# Shaping an antibody Fv against biotin carboxyl carrier protein

A single lysine, set in a turn just after a methionine, is where the biotin carboxyl carrier protein of acetyl-CoA carboxylase carries its biotin. The target here was a Pseudomonadota form of this protein, and the binder was an antibody Fv. All structures and binding outcomes below were predicted from models, not measured.

Target sequence: MLEVTAPFVGIFYRAPRPGAPPYIEVGSQVVEDTTIGIIEVMKLMNAVRAEARGTVVEILVADGAVVEYGQALVRISRGAQRG

Starting Fv: VH: QVQLVQSGAEVKKPGSSVKVSCKASGGTSDILVISWVRQAPGQGLEWMGWIIIDFGLTNYAQKFQGRVIITADESSNTAYMELNSLKSEDTAVYYCAKVRFPTYSDDPNANDDALDIWGQGTMVTVSS VL: DIVLTQTPLSLPVSLGDQASISCRSSQSLVYINGNTYLHWYLQKPGQSPKLLIYKVSNRASGVPDRFSGSGSGTDFTLKISRVEAEDLGVYFCSQSVQSPQFTFGAGTKLELK

The two are predicted to dock like this:
Amino acid sequence: MLEVTAPFVGIFYRAPRPGAPPYIEVGSQVVEDTTIGIIEVMKLMNAVRAEARGTVVEILVADGAVVEYGQALVRISRGAQRG
Amino acid sequence: QVQLVQSGAEVKKPGSSVKVSCKASGGTSDILVISWVRQAPGQGLEWMGWIIIDFGLTNYAQKFQGRVIITADESSNTAYMELNSLKSEDTAVYYCAKVRFPTYSDDPNANDDALDIWGQGTMVTVSS
Amino acid sequence: DIVLTQTPLSLPVSLGDQASISCRSSQSLVYINGNTYLHWYLQKPGQSPKLLIYKVSNRASGVPDRFSGSGSGTDFTLKISRVEAEDLGVYFCSQSVQSPQFTFGAGTKLELK
Repeated sequence: MLEVTAPFVGIFYRAPRPGAPPYIEVGSQVVEDTTIGIIEVMKLMNAVRAEARGTVVEILVADGAVVEYGQALVRISRGAQRG
Repeated sequence: QVQLVQSGAEVKKPGSSVKVSCKASGGTSDILVISWVRQAPGQGLEWMGWIIIDFGLTNYAQKFQGRVIITADESSNTAYMELNSLKSEDTAVYYCAKVRFPTYSDDPNANDDALDIWGQGTMVTVSS
Repeated sequence: DIVLTQTPLSLPVSLGDQASISCRSSQSLVYINGNTYLHWYLQKPGQSPKLLIYKVSNRASGVPDRFSGSGSGTDFTLKISRVEAEDLGVYFCSQSVQSPQFTFGAGTKLELK
């Protein structure tokens, strides 16, 4: 079980813009470069990458919520899909 | 209450560099985002850039890109603004200011990017 | 870049007057989240600027209710219902919608007649 954590403070968004589909959902397959969300600071949008392969098992932070450094955003299970 | 204390006034020659410090103290358990703004004598305010002290993430106004370097020392909660290749038109008071930024279960709409706490200012005079 | 144009540049008043300061933006200050990022600062003589109003109409902590902000899109107004001596100084509007090019208006000097 791996956690993707916030690299810095900001507002977390699950989608690239209002009304767009989220980058990921529970059950999504991700690779290292998969964008899982965006953290906005001072109107600068910063993509957050999964940095691991696996299946998203939990999304821990609401869309539009404030996040802090090191806060867990997403949990990824490595072995669930390929056994 | 957060307070920002800046380094003292400086007199510099054209072509040199200046580095101004901005130390945050008092209730600084929150993550600090520091913006730098300058004011030439008798003039308005000009935004230069910002830094997240704990991470060193920066963003610069295009006018200053390539001449300004904003850095931080997390252990002392101090931000620095270095301006290179100084010209007489760089004579100004340089302010640091804390960006108003929510840090926990605050309302997401509280993110306003306004500058709520300002340092006392540092006069930089560039003269031959 | 978003240009903020303040009028008037100088506003002579008597104590007790109502005062109105305009800030006009070259582009909409409405951000993608629906919020409008227009702020007002007051710089009293010899002092650093202080935040007065954020996001159009929200008074910063400790700011008296005689200060009010209004407007939308590109046209904004700061009003002082009854000017007091402590209100004298230069008022700046500011936008924080266009990173990294945040900008300020040129200022409006509120001064005694």

Binder residues are marked HC (heavy chain) or LC (light chain) and numbered sequentially along each chain, not by an antibody scheme. Unmarked residues belong to the target.

The lysine, K43, lay in a loop with M42, flanked by the strand residues E40, V41 and L44. In the starting model, HC W50, HC V99 and LC F102 surrounded M42, while HC D113 formed a salt bridge with K43. Other heavy-chain contacts reached F8, V9, I11, V66 and Y69. Each variant was made from, and compared with, the best design so far, called the incumbent.

## Variant 1

With HC D113->H + LC Y37->H + LC F102->L, predicted affinity decreased. HC D113 in CDR-H3 had paired with K43, LC Y37 in CDR-L1 had leaned against that lysine, and LC F102 in CDR-L3 had touched M42. The variant could not be placed reliably, so its contacts were unknown. Losing a charge pair and shrinking two rings around one loop was a plausible cause.

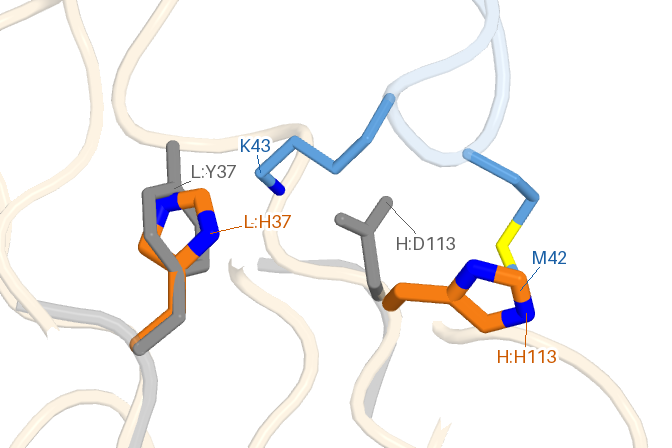
HC D113->H and LC Y37->H, laid onto the earlier pose near M42 and K43, with old side chains gray, new ones orange and target residues blue. The close-ups each come from a single predicted structure, whose polar contacts are dashed; the text follows the consensus of the predictions, so the two can differ.

## Variant 2

The calculation disfavored HC L57->I + LC S99->K + LC F102->K. Beforehand, HC L57 in CDR-H2 had touched F8, and LC S99 in CDR-L3 had hydrogen-bonded to the M42 backbone. Again no dependable binding geometry emerged. Two new positive charges probably suited neither the greasy M42 nor the positive K43, and the starting design remained the incumbent.

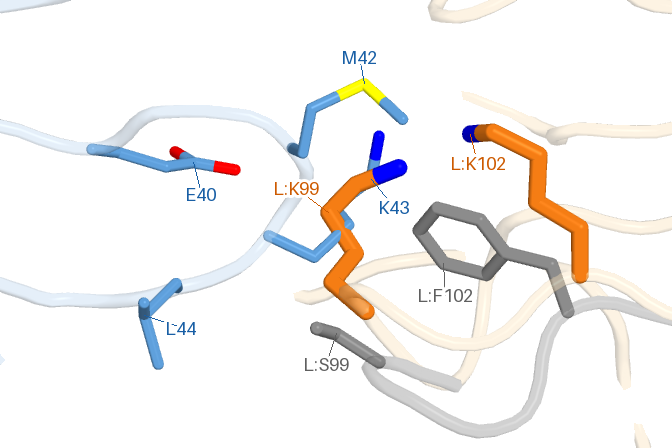
LC S99->K and LC F102->K, superimposed on the earlier pose beside E40, M42, K43 and L44.

## Variant 3

HC D113->Y + LC S96->F + LC Q98->H + LC Q101->H made the modelled interaction stronger. HC Y113 gave up the salt bridge and LC F96, in CDR-L3, gave up a backbone hydrogen bond to K43, but both rings now lay against M42 and K43. A lysine has a long hydrocarbon stem, and covering it may have been worth more than pairing its charge.

Neither histidine made lasting contact. LC V97 gained a backbone hydrogen bond to K43, while LC S99 lost its bond to M42 and LC Y37 left the lysine. All four swaps were carried forward, with their separate contributions unresolved.

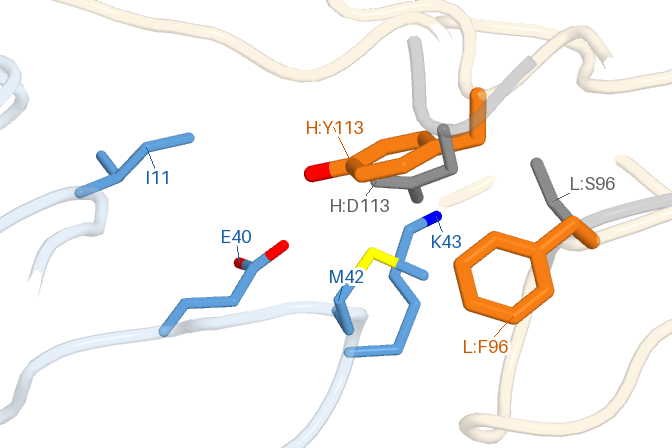
HC D113->Y and LC S96->F with I11, E40, M42 and K43.

## Variant 4

Predicted affinity increased with LC V97->A. This CDR-L3 residue hydrogen-bonded to K43 through the backbone both before and after the swap. LC Y37 regained contact with the lysine, while LC I32 lost contact with P18. The smaller side chain may have let the light-chain loops settle around K43, and this variant became the incumbent.

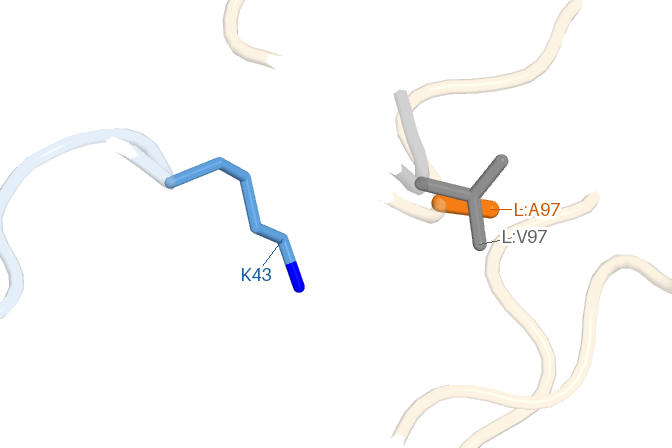
LC V97->A beside K43.

## Variant 5

HC F101->Y left predicted affinity essentially unchanged. The CDR-H3 phenylalanine had reached V9, V41 and M42, whereas tyrosine kept only M42. The contacts did not explain why that loss cost so little. The swap was not kept.

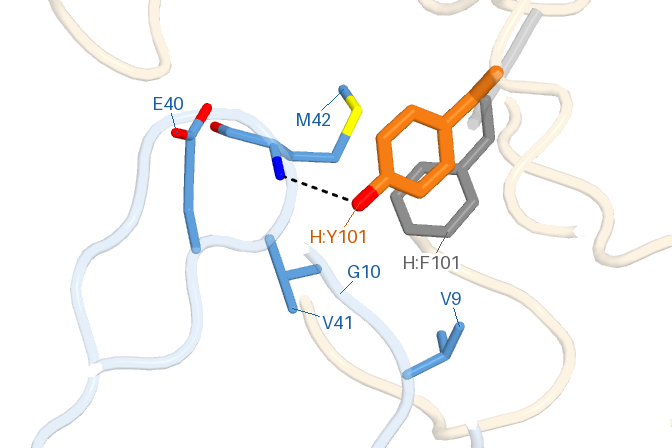
HC F101->Y among V9, G10, E40, V41 and M42.

## Variant 6

The predicted effect of HC F101->L + HC Y104->L + LC A97->Q + LC P100->A was negative. HC L101 only grazed V9 and M42, and LC Q97 lacked the backbone hydrogen bond to K43. HC L104 in CDR-H3 still met V66 and E68, and LC A100 in CDR-L3 still met L44. The weakened contacts at the first pair of positions offered the more visible explanation, although no swap was tested alone.

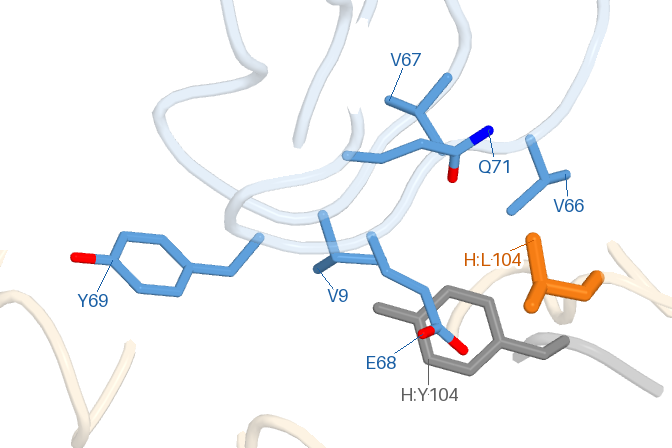
HC Y104->L near V9, V66, E68 and Y69.

## Variant 7

HC V33->I + HC L57->M + HC N111->I was expected to be a stronger binder. HC I33 in CDR-H1 kept the contact with M42, and the flexible HC M57 settled against V41, which leucine had only brushed. In CDR-H3, HC I111 met I11, where the incumbent's asparagine had made no lasting contact.

HC T103 also reached V9, while HC F101 withdrew from V41 and M42. Better matching of nonpolar surfaces probably explained the net gain. The three swaps were carried forward together.

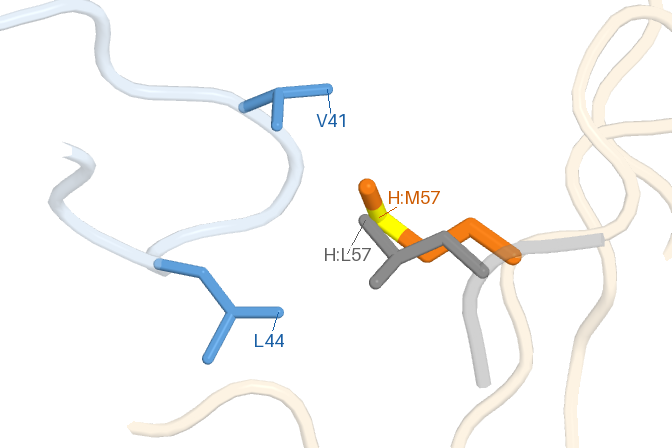
HC L57->M beside V41 and L44.

## Variant 8

Predicted affinity decreased sharply with HC I31->G + HC N59->T + LC A97->I. Glycine removed a CDR-H1 contact with V9, while HC T59 in CDR-H2 stayed as marginal to L44 as asparagine had been. LC I97 kept its backbone hydrogen bond, but LC Y37 left K43 and LC Y31 no longer lay against E40. LC Y37 had also been displaced with LC V97, suggesting that branching here disturbed the neighboring loop.

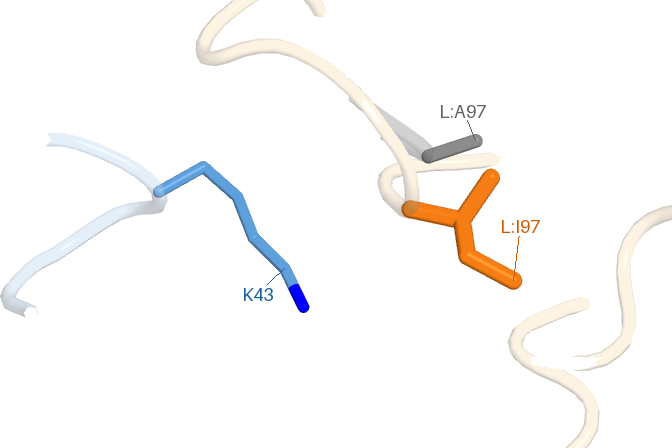
LC A97->I next to K43.

## Variant 9

HC S105->A + LC Y37->F + LC F96->L was disfavored by the calculation. HC S105 in CDR-H3 had only skimmed V66, and alanine lost even that. LC F37 still touched K43, and LC L96 kept both M42 and K43 while adding a backbone hydrogen bond to the lysine. Contacts shifted in both directions elsewhere, with HC M57 leaving V41 and HC Y113 bonding to the M42 backbone, so they gave no clear explanation.

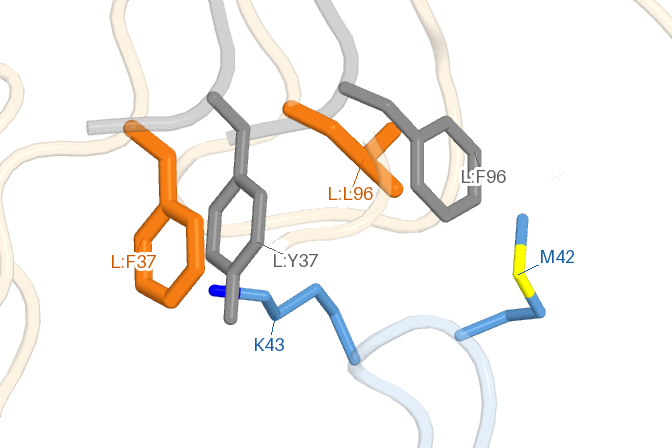
LC F96->L and LC Y37->F with M42 and K43.

## Variant 10

The modelled interaction became much weaker with HC W50->L + HC P108->N + HC I111->S + LC F96->W. HC W50 in CDR-H2 had spanned M42 and L44, HC P108 in CDR-H3 had skirted G64 and V66, and HC I111 had covered I11. No trustworthy complex was obtained. Lost nonpolar surface, or crowding of M42 and K43 by LC W96, could have been responsible.

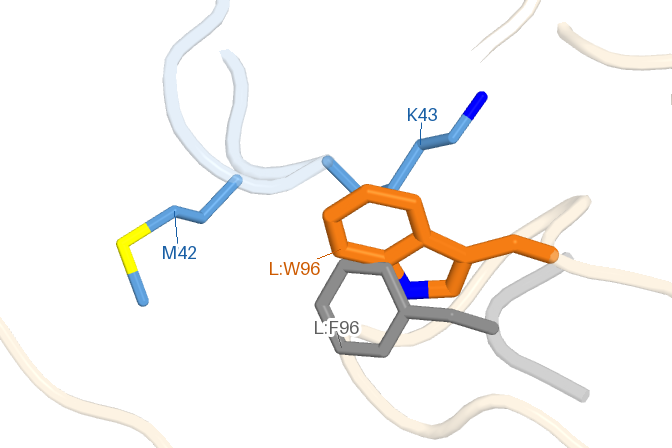
LC F96->W shown with M42 and K43.

## Variant 11

LC F96->A had a strongly negative predicted effect. Alanine made a backbone hydrogen bond to K43 but could not cover M42 and K43 as the ring had. LC A97 lost its own bond to the lysine, and new contacts from LC S99 and HC F101 did not compensate. This single swap isolated the value of LC F96, most likely as a nonpolar wall for the loop.

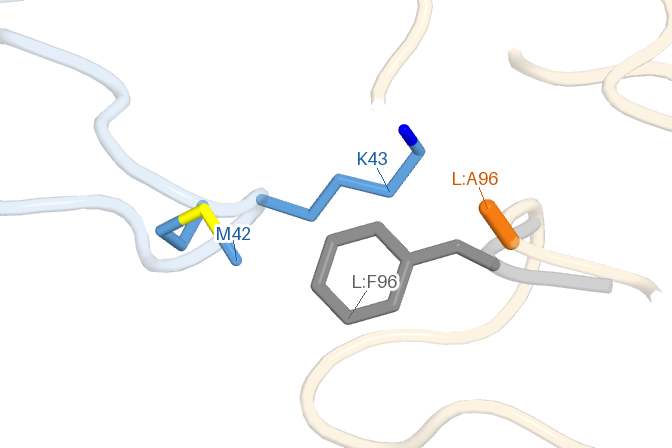
LC F96->A facing M42 and K43.

## Variant 12

HC P108->L + HC Y113->Q + LC P100->Y was expected to be a far weaker binder. HC L108 gained firmer contact with G64, and LC Y100 still met L44. HC Q113 hydrogen-bonded to K43 but no longer covered it or M42, and LC A97 lost its backbone bond. The polar contact seemed a poor substitute for the ring, though replacing the proline residues may also have hurt.

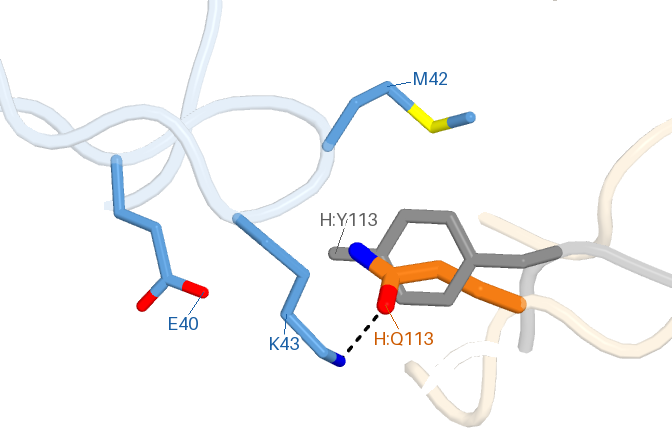
HC Y113->Q near E40, M42 and K43.

## Variant 13

With HC V99->W, predicted affinity decreased steeply. Both side chains touched M42 from the base of CDR-H3, but with tryptophan present, LC F102 lost M42 and HC T103 lost V9. The space around the methionine was apparently too tight for an indole.

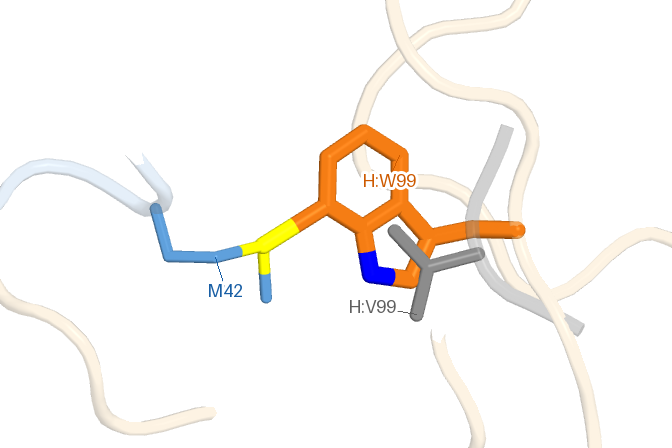
HC V99->W against M42.

## Variant 14

The calculation strongly disfavored HC Y113->H + LC Y37->L + LC P100->G. HC H113 kept M42 but lost K43, LC L37 scarcely reached the lysine, and LC G100 left L44. The LC A97 hydrogen bond and the contact between HC I111 and I11 also disappeared. Together, the smaller side chains probably opened the enclosure around K43.

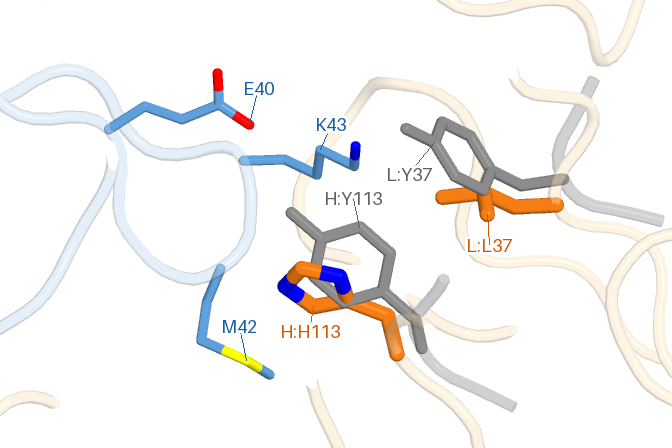
HC Y113->H and LC Y37->L with E40, M42 and K43.

## Variant 15

HC M57->I + HC D112->Y + HC Y113->D + LC F96->S made the modelled interaction far weaker. HC I57 lost V41, and CDR-H3 position HC 112 made no lasting contact with either side chain. HC D113 and LC S96 restored the original salt bridge and backbone hydrogen bond to K43, at the cost of both rings. The result supported the inference that this loop rewarded burial more than polar pairing.

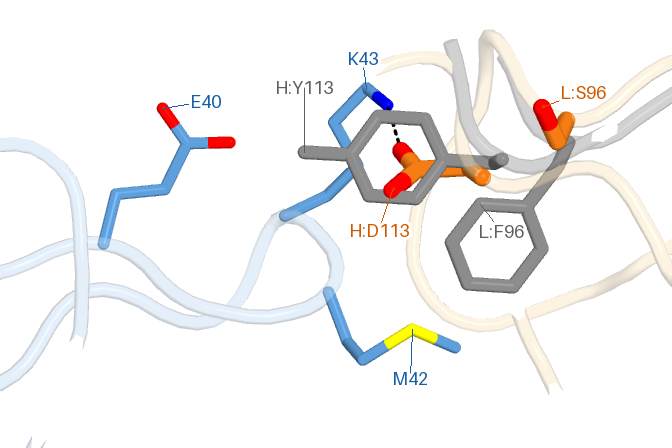
HC Y113->D and LC F96->S near E40, M42 and K43.

## Variant 16

The predicted effect was markedly negative for HC I111->N + HC Y113->Q + LC S99->Y + LC F102->I. HC N111 still touched I11, and LC Y99 gained contact with K43 and L44. However, HC Q113 again offered only a hydrogen bond to K43, and LC I102 fell away from M42. Uncovering the methionine from two sides was a likely cost, alongside CDR-H2 contacts lost at V41, L44 and Y69.

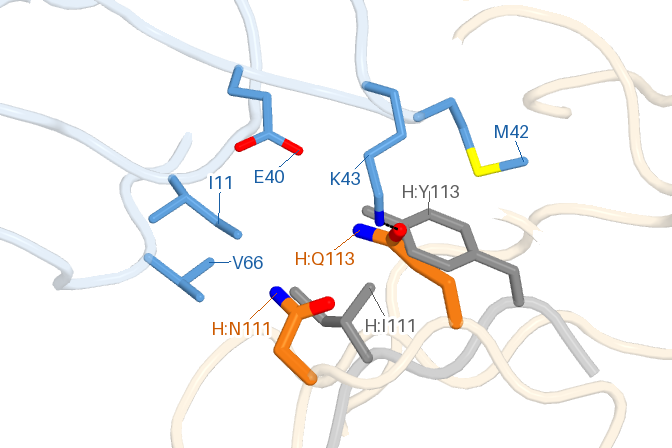
HC Y113->Q and HC I111->N with I11, E40, M42, K43 and V66.

## Variant 17

LC P100->W was expected to be a much weaker binder. Tryptophan touched L44 just as proline had, so the contacts did not account for the drop. Proline restricts the backbone and may have held CDR-L3 in shape, an idea consistent with the declines in the variants carrying alanine, tyrosine or glycine there.

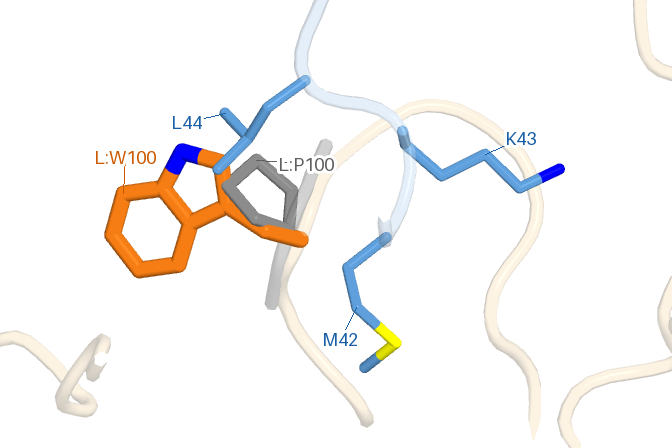
LC P100->W beside M42, K43 and L44.

## Variant 18

Predicted affinity held about level with HC I33->F + HC M57->I + LC A97->S. HC F33 kept M42 and reached V41, as did HC F101 for V41, while HC I57 lost that valine. LC S97 preserved the backbone hydrogen bond to K43. Gains and losses at V41 may have cancelled, and the incumbent stayed.

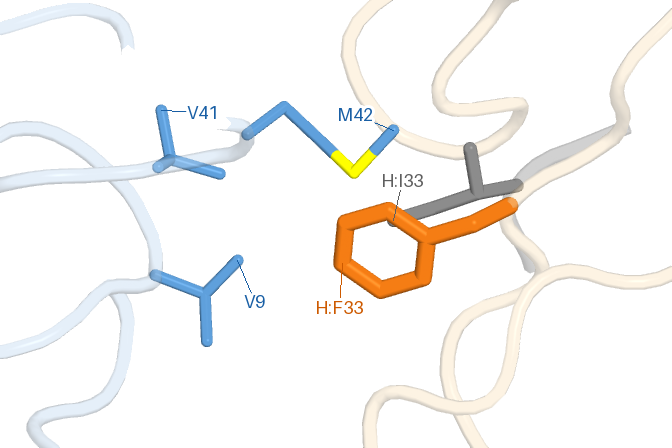
HC I33->F with V9, V41 and M42.

## The resulting design

Variant 7 was the best design overall. It carried HC V33->I + HC L57->M + HC N111->I + HC D113->Y + LC S96->F + LC V97->A + LC Q98->H + LC Q101->H. Its predicted binding was far stronger than that of the starting Fv, although the modelled interface was only moderately certain.

Final Fv: VH: QVQLVQSGAEVKKPGSSVKVSCKASGGTSDILIISWVRQAPGQGLEWMGWIIIDFGMTNYAQKFQGRVIITADESSNTAYMELNSLKSEDTAVYYCAKVRFPTYSDDPNAIDYALDIWGQGTMVTVSS VL: DIVLTQTPLSLPVSLGDQASISCRSSQSLVYINGNTYLHWYLQKPGQSPKLLIYKVSNRASGVPDRFSGSGSGTDFTLKISRVEAEDLGVYFCSQFAHSPHFTFGAGTKLELK

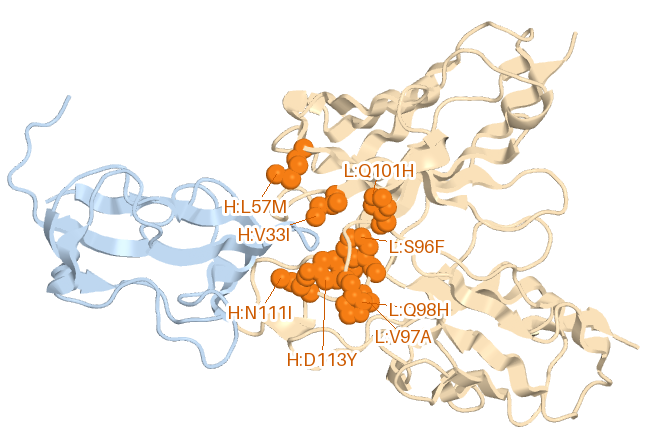
The whole final complex, with the target pale blue, the binder pale orange and side chains that differ from the start as orange spheres.

## What the target wants from a binder

The predictions favored a close-fitting, largely aromatic enclosure around M42 and K43. LC F96 had the most direct support, while the case for HC Y113 rested on combined swaps. HC W50, HC I33, HC V99 and LC F102 lined the methionine, and LC Y31 and LC Y37 flanked the lysine, with LC Y31 also hydrogen-bonding to E40.

In CDR-L3, the calculations favored a small residue at LC 97, whose backbone bonded to K43, and proline at LC 100 beside L44. Farther out, they were consistent with nonpolar side chains: HC I31 and HC F101 at V9, HC F55 at F8 and Y69, HC M57 at V41 and HC I111 at I11.

Tryptophan at HC 99 or LC 100 was disfavored, as were variants that brought lysines close to the target loop. Above all, the predictions argued against giving up the rings around M42 and K43 in exchange for a hydrogen bond or salt bridge.